A minibinder against a Fusarium oxysporum zinc cluster protein

The starting design is an 87-residue minibinder of four helices, set against a Zn(2)-C6 fungal-type domain-containing protein from Fusarium oxysporum. All structures here are computed, and each change in binding is a structure prediction model's judgment of the interface, with nothing measured.

Target sequence: MATYQGCWSCRVRRMTCDRRRPVCGICDTLHITCHTGSRRPPWLDGGAQQARVAATLKEEVRQAAAHRRQRAHILYPEERSSPNASHNDDD

Starting design: SLRIFKRIARELVRDLKKAKSNREASRAILRAGRRLRREGFSDEVVNLFMAEALEVVDEVKGEGIDDALDILEKSGFSEVIKVLKNQ

Predicted starting complex, target first:
Amino acid sequence: MATYQGCWSCRVRRMTCDRRRPVCGICDTLHITCHTGSRRPPWLDGGAQQARVAATLKEEVRQAAAHRRQRAHILYPEERSSPNASHNDDD
Amino acid sequence: SLRIFKRIARELVRDLKKAKSNREASRAILRAGRRLRREGFSDEVVNLFMAEALEVVDEVKGEGIDDALDILEKSGFSEVIKVLKNQ
Repeated sequence: MATYQGCWSCRVRRMTCDRRRPVCGICDTLHITCHTGSRRPPWLDGGAQQARVAATLKEEVRQAAAHRRQRAHILYPEERSSPNASHNDDD
Repeated sequence: SLRIFKRIARELVRDLKKAKSNREASRAILRAGRRLRREGFSDEVVNLFMAEALEVVDEVKGEGIDDALDILEKSGFSEVIKVLKNQ
């Protein structure tokens, strides 16, 4: 039995999806691409295309987490005086 | 309100330690987020709480997850509590 009642991003990440539209709660919370649509995407092939999409999503998670930690340093600068962050994005 | 947040957070960590799959873990996280919203916590607090929990589930698979959850409970909720106290 196929379990694809959520978005395809949650499917490849093996996460439960809350099915919120237009961006599900998981993807919105993580600030990652929410792959949606009623049809199974061609890249969901169990092979190289799927692996690339999954890797891209994982990198998106890492980028969003890094930005969140960077913002926390700006708002709560307990350790900031010595080390420079490699990403000095705006807050 | 801080007491309610800490209770929901503690229960989530307990549920995550029992979860046998990412699906169970993410379901528990979604449920905890809905509970916080029903209690009136802001979207900023709820989203940060859920993001930290989801990040742990995404980063740690298998045998290291109990240790990661202990660290999350110790440090990650402190960051959310800081945000909560500034609202």

The binder sits mainly on its second and third helices. From helix 2, N22, R23, S26 and R27 lie along the target's R14 to T16 loop, where R23 and S26 form hydrogen bonds. From helix 3, L54 rests on target I26, T29 and L30, while the acidic E55, D58 and E59 pair with target arginines. K82, on helix 4, reaches target Y76. Each mutant carries substitutions in the binder and is compared with the current lead, initially this starting design.

The first mutant is M50L+L54I+E55I, all on helix 3. M50 grazes target T29, L54 sits on the patch around target I26, and E55 touches target A65 and forms salt bridges with R68 and R69. The combination is predicted to impair binding, and the model cannot place it reliably. The lost charge or the two beta-branched side chains, which suit helices less well, could be responsible.

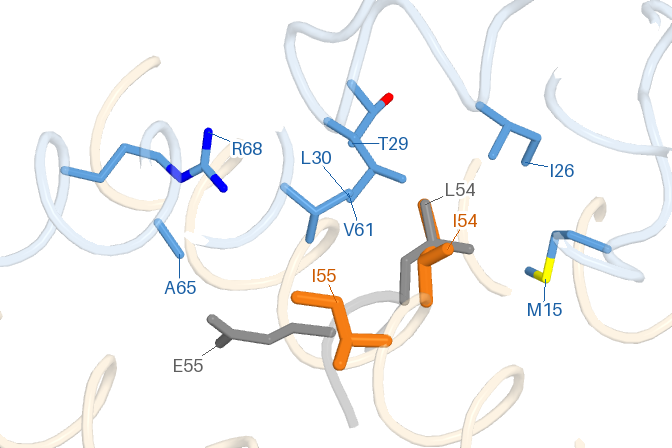
L54I and E55I near target I26, T29, L30, A65 and R68, with old side chains gray, new ones orange and target residues blue. The close-ups each come from a single predicted structure, whose polar contacts are dashed; the text goes by what most predictions agree on, which may be fewer bonds.

L54V+E55D+K82H shortens the same leucine and glutamate and replaces the lysine lying against target Y76. This mutant scores far below the current lead and has no dependable pose. Valine and aspartate keep the character of the residues they replace but may not reach their partners; the three effects cannot be separated.

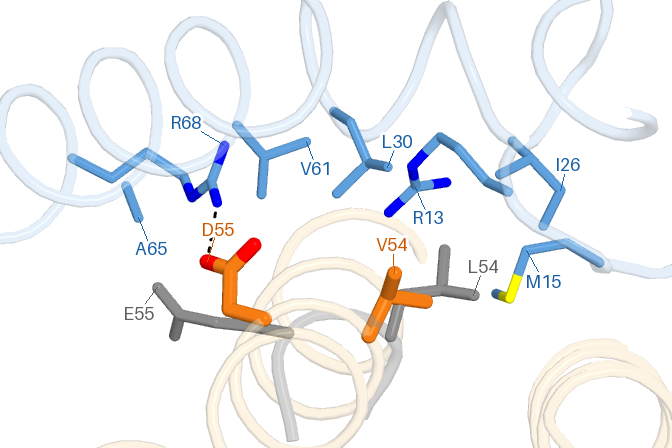
E55D and L54V with target I26, L30, A65 and R68.

M50F puts an aromatic ring where methionine only brushes target T29. It is predicted to destabilize the complex. The binding geometry becomes uncertain, and so light an original contact explains little, though a rigid ring may be hard to accommodate here.

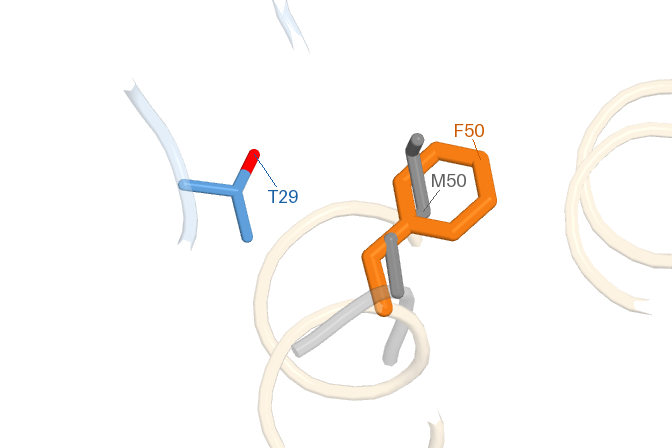
M50F beside target T29.

E55Q removes the charge that pairs with target R68 and R69 while keeping the side chain's size. The change is predicted to be harmless, but brings no gain. Q55 leans on target V61 and A65, and binder V83 and N86 now meet target Y76. The salt bridges from position 55 therefore appear dispensable.

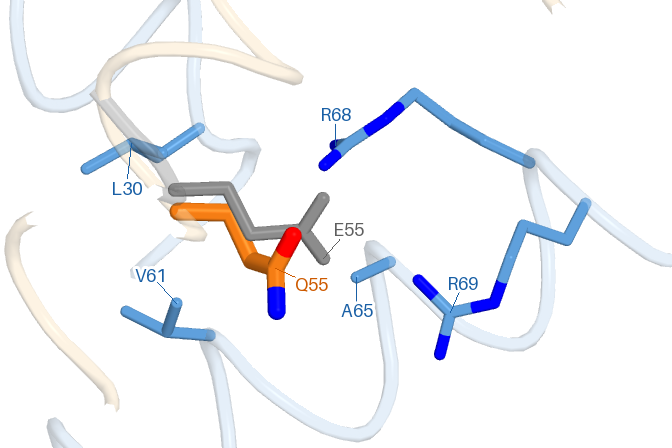
E55Q among target V61, A65, R68 and R69.

L54K introduces a charge in place of the leucine on target I26, T29 and L30. By the model, this mutant is far less likely to bind, and no trustworthy pose emerges. Burying lysine against a largely nonpolar patch probably costs it water without supplying a partner. As a single substitution, it shows directly how sensitive position 54 is.

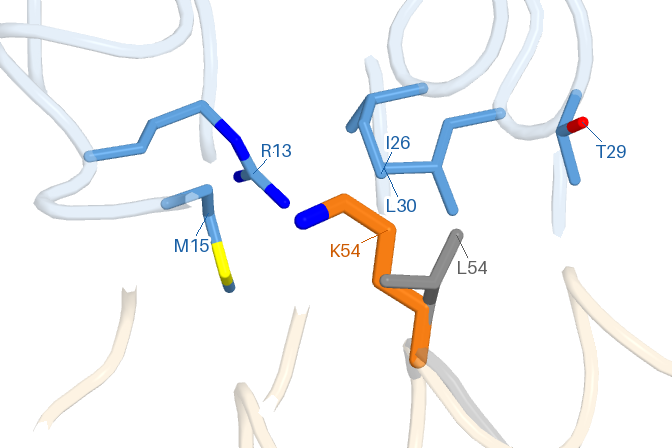
L54K, laid onto the earlier design's pose, with target M15, I26, T29 and L30.

N22Q+R23I+E55P alters two regions. N22 touches target M15, R23 hydrogen bonds along target R14 to T16, and E55 pairs with R68 and R69 of the target. The mutant scores level with the current lead. Q22 lies against target R14, I23 keeps the main-chain hydrogen bond to R14, and P55 touches target L30 and V61. A bond between backbones needs no particular side chain, which may explain the tolerance at 23.

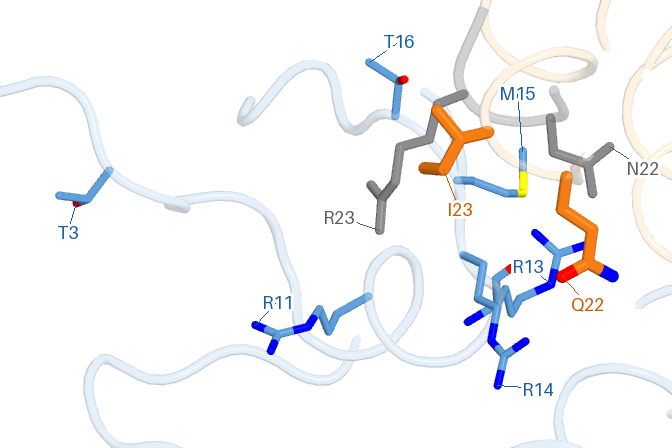
R23I and N22Q along target R13, R14, M15 and T16.

D58L replaces a helix 3 aspartate that forms a salt bridge with target R13 and a backbone hydrogen bond to target K58. It is predicted to be harmful, and leaves the binder's placement unresolved. Leucine cannot balance the arginine's charge, so this pairing probably matters more than those at 55.

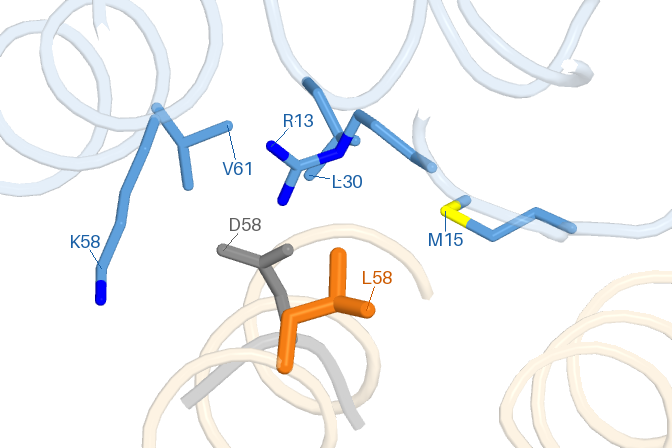
D58L with target R13, M15, K58 and V61.

Next comes R23Y+K61E+E79L. R23 runs along the target's R14 to T16 loop, K61 sits in a binder loop near the like charge of target K58, and E79 on helix 4 has no lasting contact. The set is predicted to improve binding greatly and becomes the current lead. Y23 keeps the backbone bond to target R14 and rests on T16, E61 forms a salt bridge with R14, and L79 meets target A72. Binder V83 and N86 also reach target Y76. Removing two positive charges opposite a basic surface and adding a nonpolar contact plausibly help, but no one substitution can be credited.

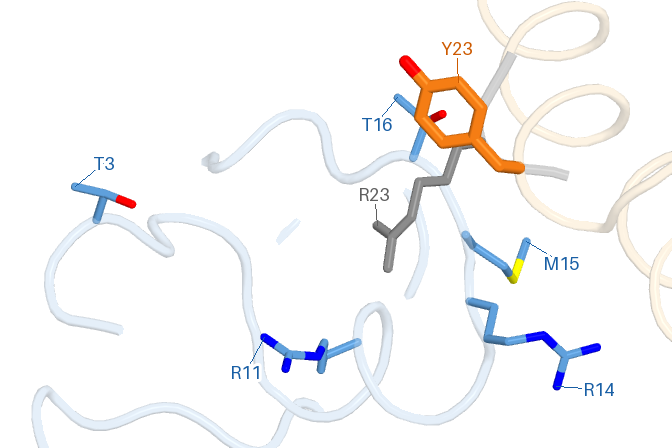
R23Y beside target R14, M15 and T16.

L2V+K6R+Y23F changes two helix 1 residues with no regular target contact, along with the tyrosine on target T16. It is predicted to leave binding essentially unchanged. F23 reproduces the tyrosine's contacts, suggesting that the hydroxyl contributes little.

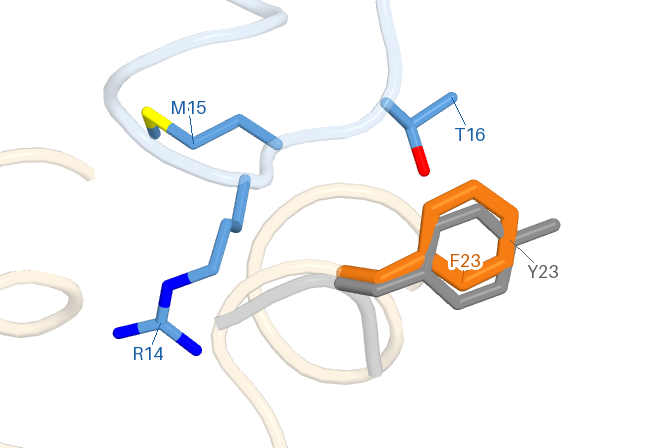
Y23F with target R14, M15 and T16.

M50P places proline within helix 3, at the light contact with target T29. The mutant scores below the current lead. P50 actually sits more closely on T29, but binder Y23 loses its backbone hydrogen bond to target T16. Proline may distort the helix enough to outweigh the closer contact.

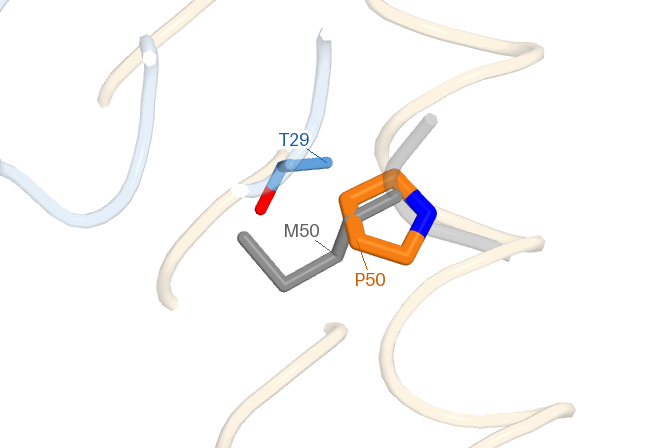
M50P next to target T29.

S78D adds a negative charge on helix 4, where serine has no consistent partner. The predicted effect is neutral. D78 also stays clear of the target. Elsewhere, a salt bridge between binder E59 and target R62 appears as the one between binder E61 and target R14 disappears, so individual bridges seem able to trade off.

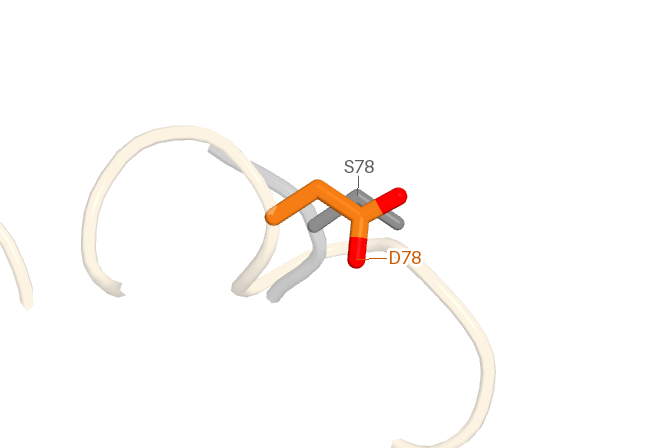
S78D, with no target residue close enough to be drawn.

L2V, now alone, trims a helix 1 residue that makes no sustained contact. It is predicted to neither stabilize nor destabilize the complex. Valine likewise finds no partner, as fits a position outside the main interface.

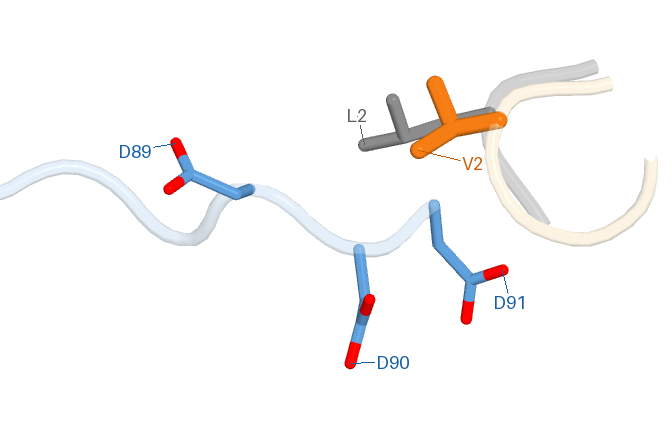
L2V with target D89, D90 and D91.

N22D+E52W+L54W+N86A changes four contacting residues. In the current lead, N22 hydrogen bonds to the backbone of target R13, E52 pairs with target R68 and R69, L54 covers the target's I26 patch, and N86 touches target Y76. The mutant is predicted to impair binding severely, and the model settles on no clear arrangement. Tryptophan may overfill the site at 54, though the lost polar contacts could matter as much.

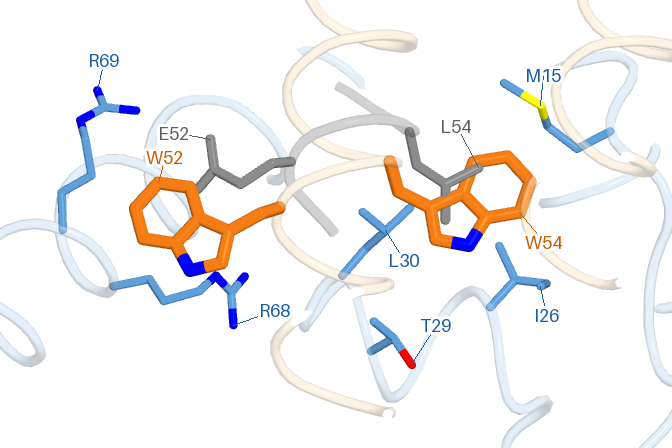
L54W and E52W with target I26, T29, L30, R68 and R69.

N47E makes an acid of a helix 3 residue that just skims target T29. The mutant scores about the same as the current lead. E47 lies near the like charge of target D28, while binder E52 gains contact with target R68; these effects may be small or may cancel.

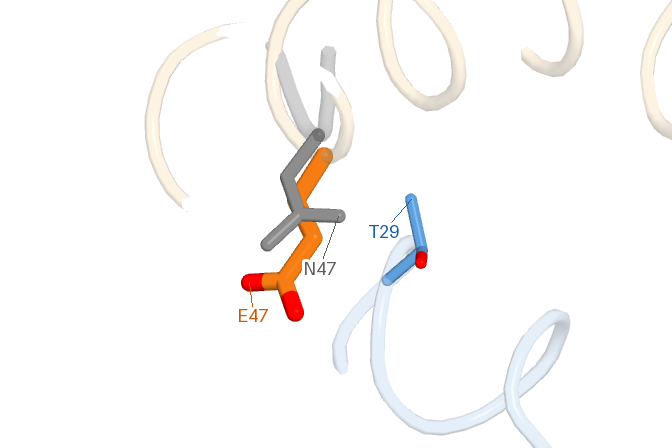
N47E near target T29.

In L2M+Y23L+E55D+V83I, the leucine has no partner, Y23 lies on target T16, E55 bridges to target R68 and R69, and V83 touches target Y76. This mutant is less likely to bind, by the model. L23 loses the backbone hydrogen bond to T16, D55 reaches only R68, and I83 stays on Y76. Since earlier mutants tolerate losing the ring at 23 or the charge at 55, the contacts do not identify a cause.

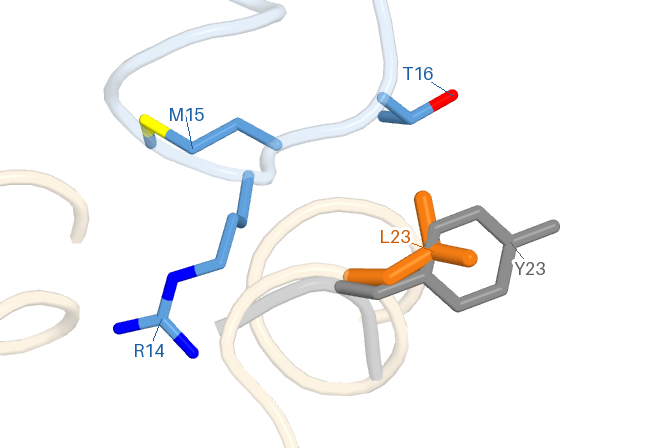
Y23L against target R14, M15 and T16.

L2V+L30M+K82R+K85R keeps each side chain's general character. Binder L30 touches target T16 and I26, K82 now only grazes target Y76 and E78, and L2 and K85 have no steady partners. The combination is predicted to stabilize the complex and becomes the current lead. R82 hydrogen bonds to target H73 and the backbone of Y76, lies against Y76, and forms a salt bridge with E78. M30 keeps only the I26 contact, while V2 and R85 brush the target's tail. Arginine's broad guanidinium group can serve several partners at once, making R82 the likeliest contributor, although it is not tested alone.

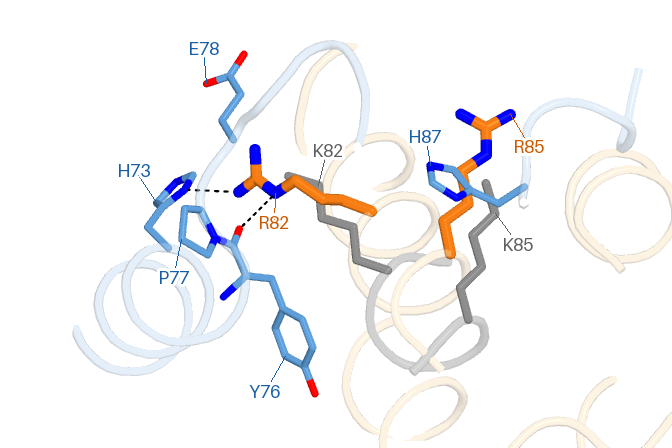
K82R and K85R with target H73, Y76, E78 and H87.

V2H replaces the valine that lightly touches target D90. It is predicted to make no real difference. Histidine loses that touch, again suggesting that little depends on position 2.

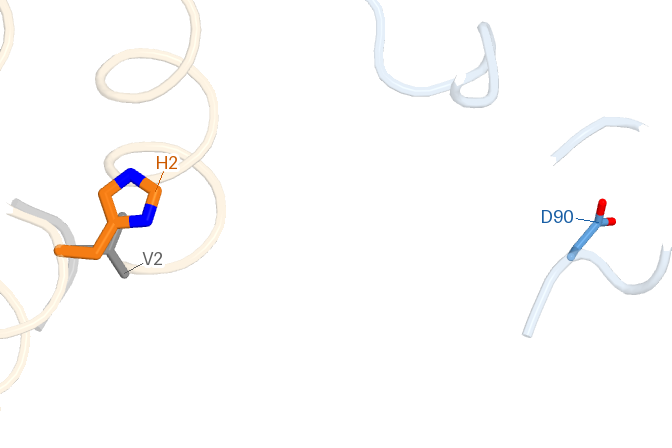
V2H with target D90.

M50K puts a charged side chain at the glancing contact with target T29. It is predicted to be helpful and becomes the current lead. Lysine touches T29 just as lightly, so the contacts do not explain the gain. One possibility is that this edge position suits a flexible, polar, helix-friendly residue, which would also fit the results with phenylalanine and proline.

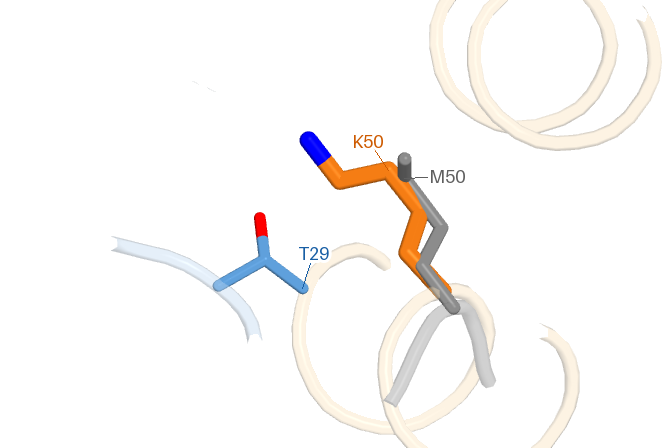
M50K beside target T29.

D67E lengthens an acidic side chain on helix 4 that has no stable target contact. The mutant scores on a par with the current lead. Glutamate makes no contact either, so the extra reach apparently goes unused.

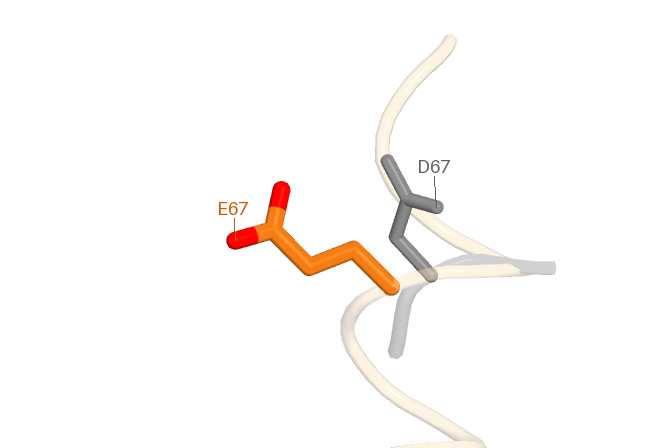
D67E, with no target residue near enough to be drawn.

The best design overall carries L2V+R23Y+L30M+M50K+K61E+E79L+K82R+K85R. It scores far above the starting design, and the model is confident of its interface.

Final design: SVRIFKRIARELVRDLKKAKSNYEASRAIMRAGRRLRREGFSDEVVNLFKAEALEVVDEVEGEGIDDALDILEKSGFSLVIRVLRNQ

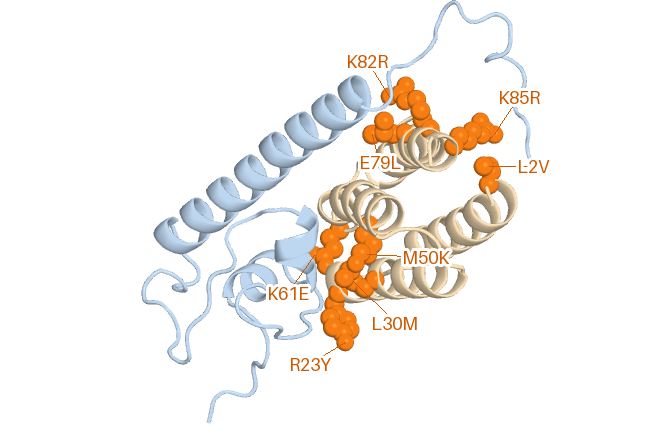
The whole final complex, with the target pale blue, the binder pale orange and side chains that differ from the start as orange spheres.

For this target, the predictions favor a nonpolar contact on helix 3 flanked by acidic residues. Binder L54 covers target I26, T29 and L30, with M30 and V57 adding contacts to target I26 and M15. Keep leucine at 54: lysine is strongly disfavored, and every combination changing it also scores lower. Keep aspartate at 58 for target R13. Binder E61 pairs with target R14, and E52 and E55 with target R68 and R69, although 55 also accepts glutamine.

On helix 2, N22, Y23 and S26 hold the target's R13 to T16 stretch, largely through hydrogen bonds to its backbone, and either tyrosine or phenylalanine serves at 23. On helix 4, the favored designs have nonpolar L79 against target A72, V83 and N86 against Y76, and arginine at 82 for H73, Y76 and E78. The evidence for 23, 61, 79 and 82 comes from combined substitutions.

At binder position 50 the predictions favor lysine and argue against phenylalanine or proline. They also caution against adding positive charge opposite the target's basic residues, while the changes tried at 2, 6, 47, 67 and 78 offer no evident benefit.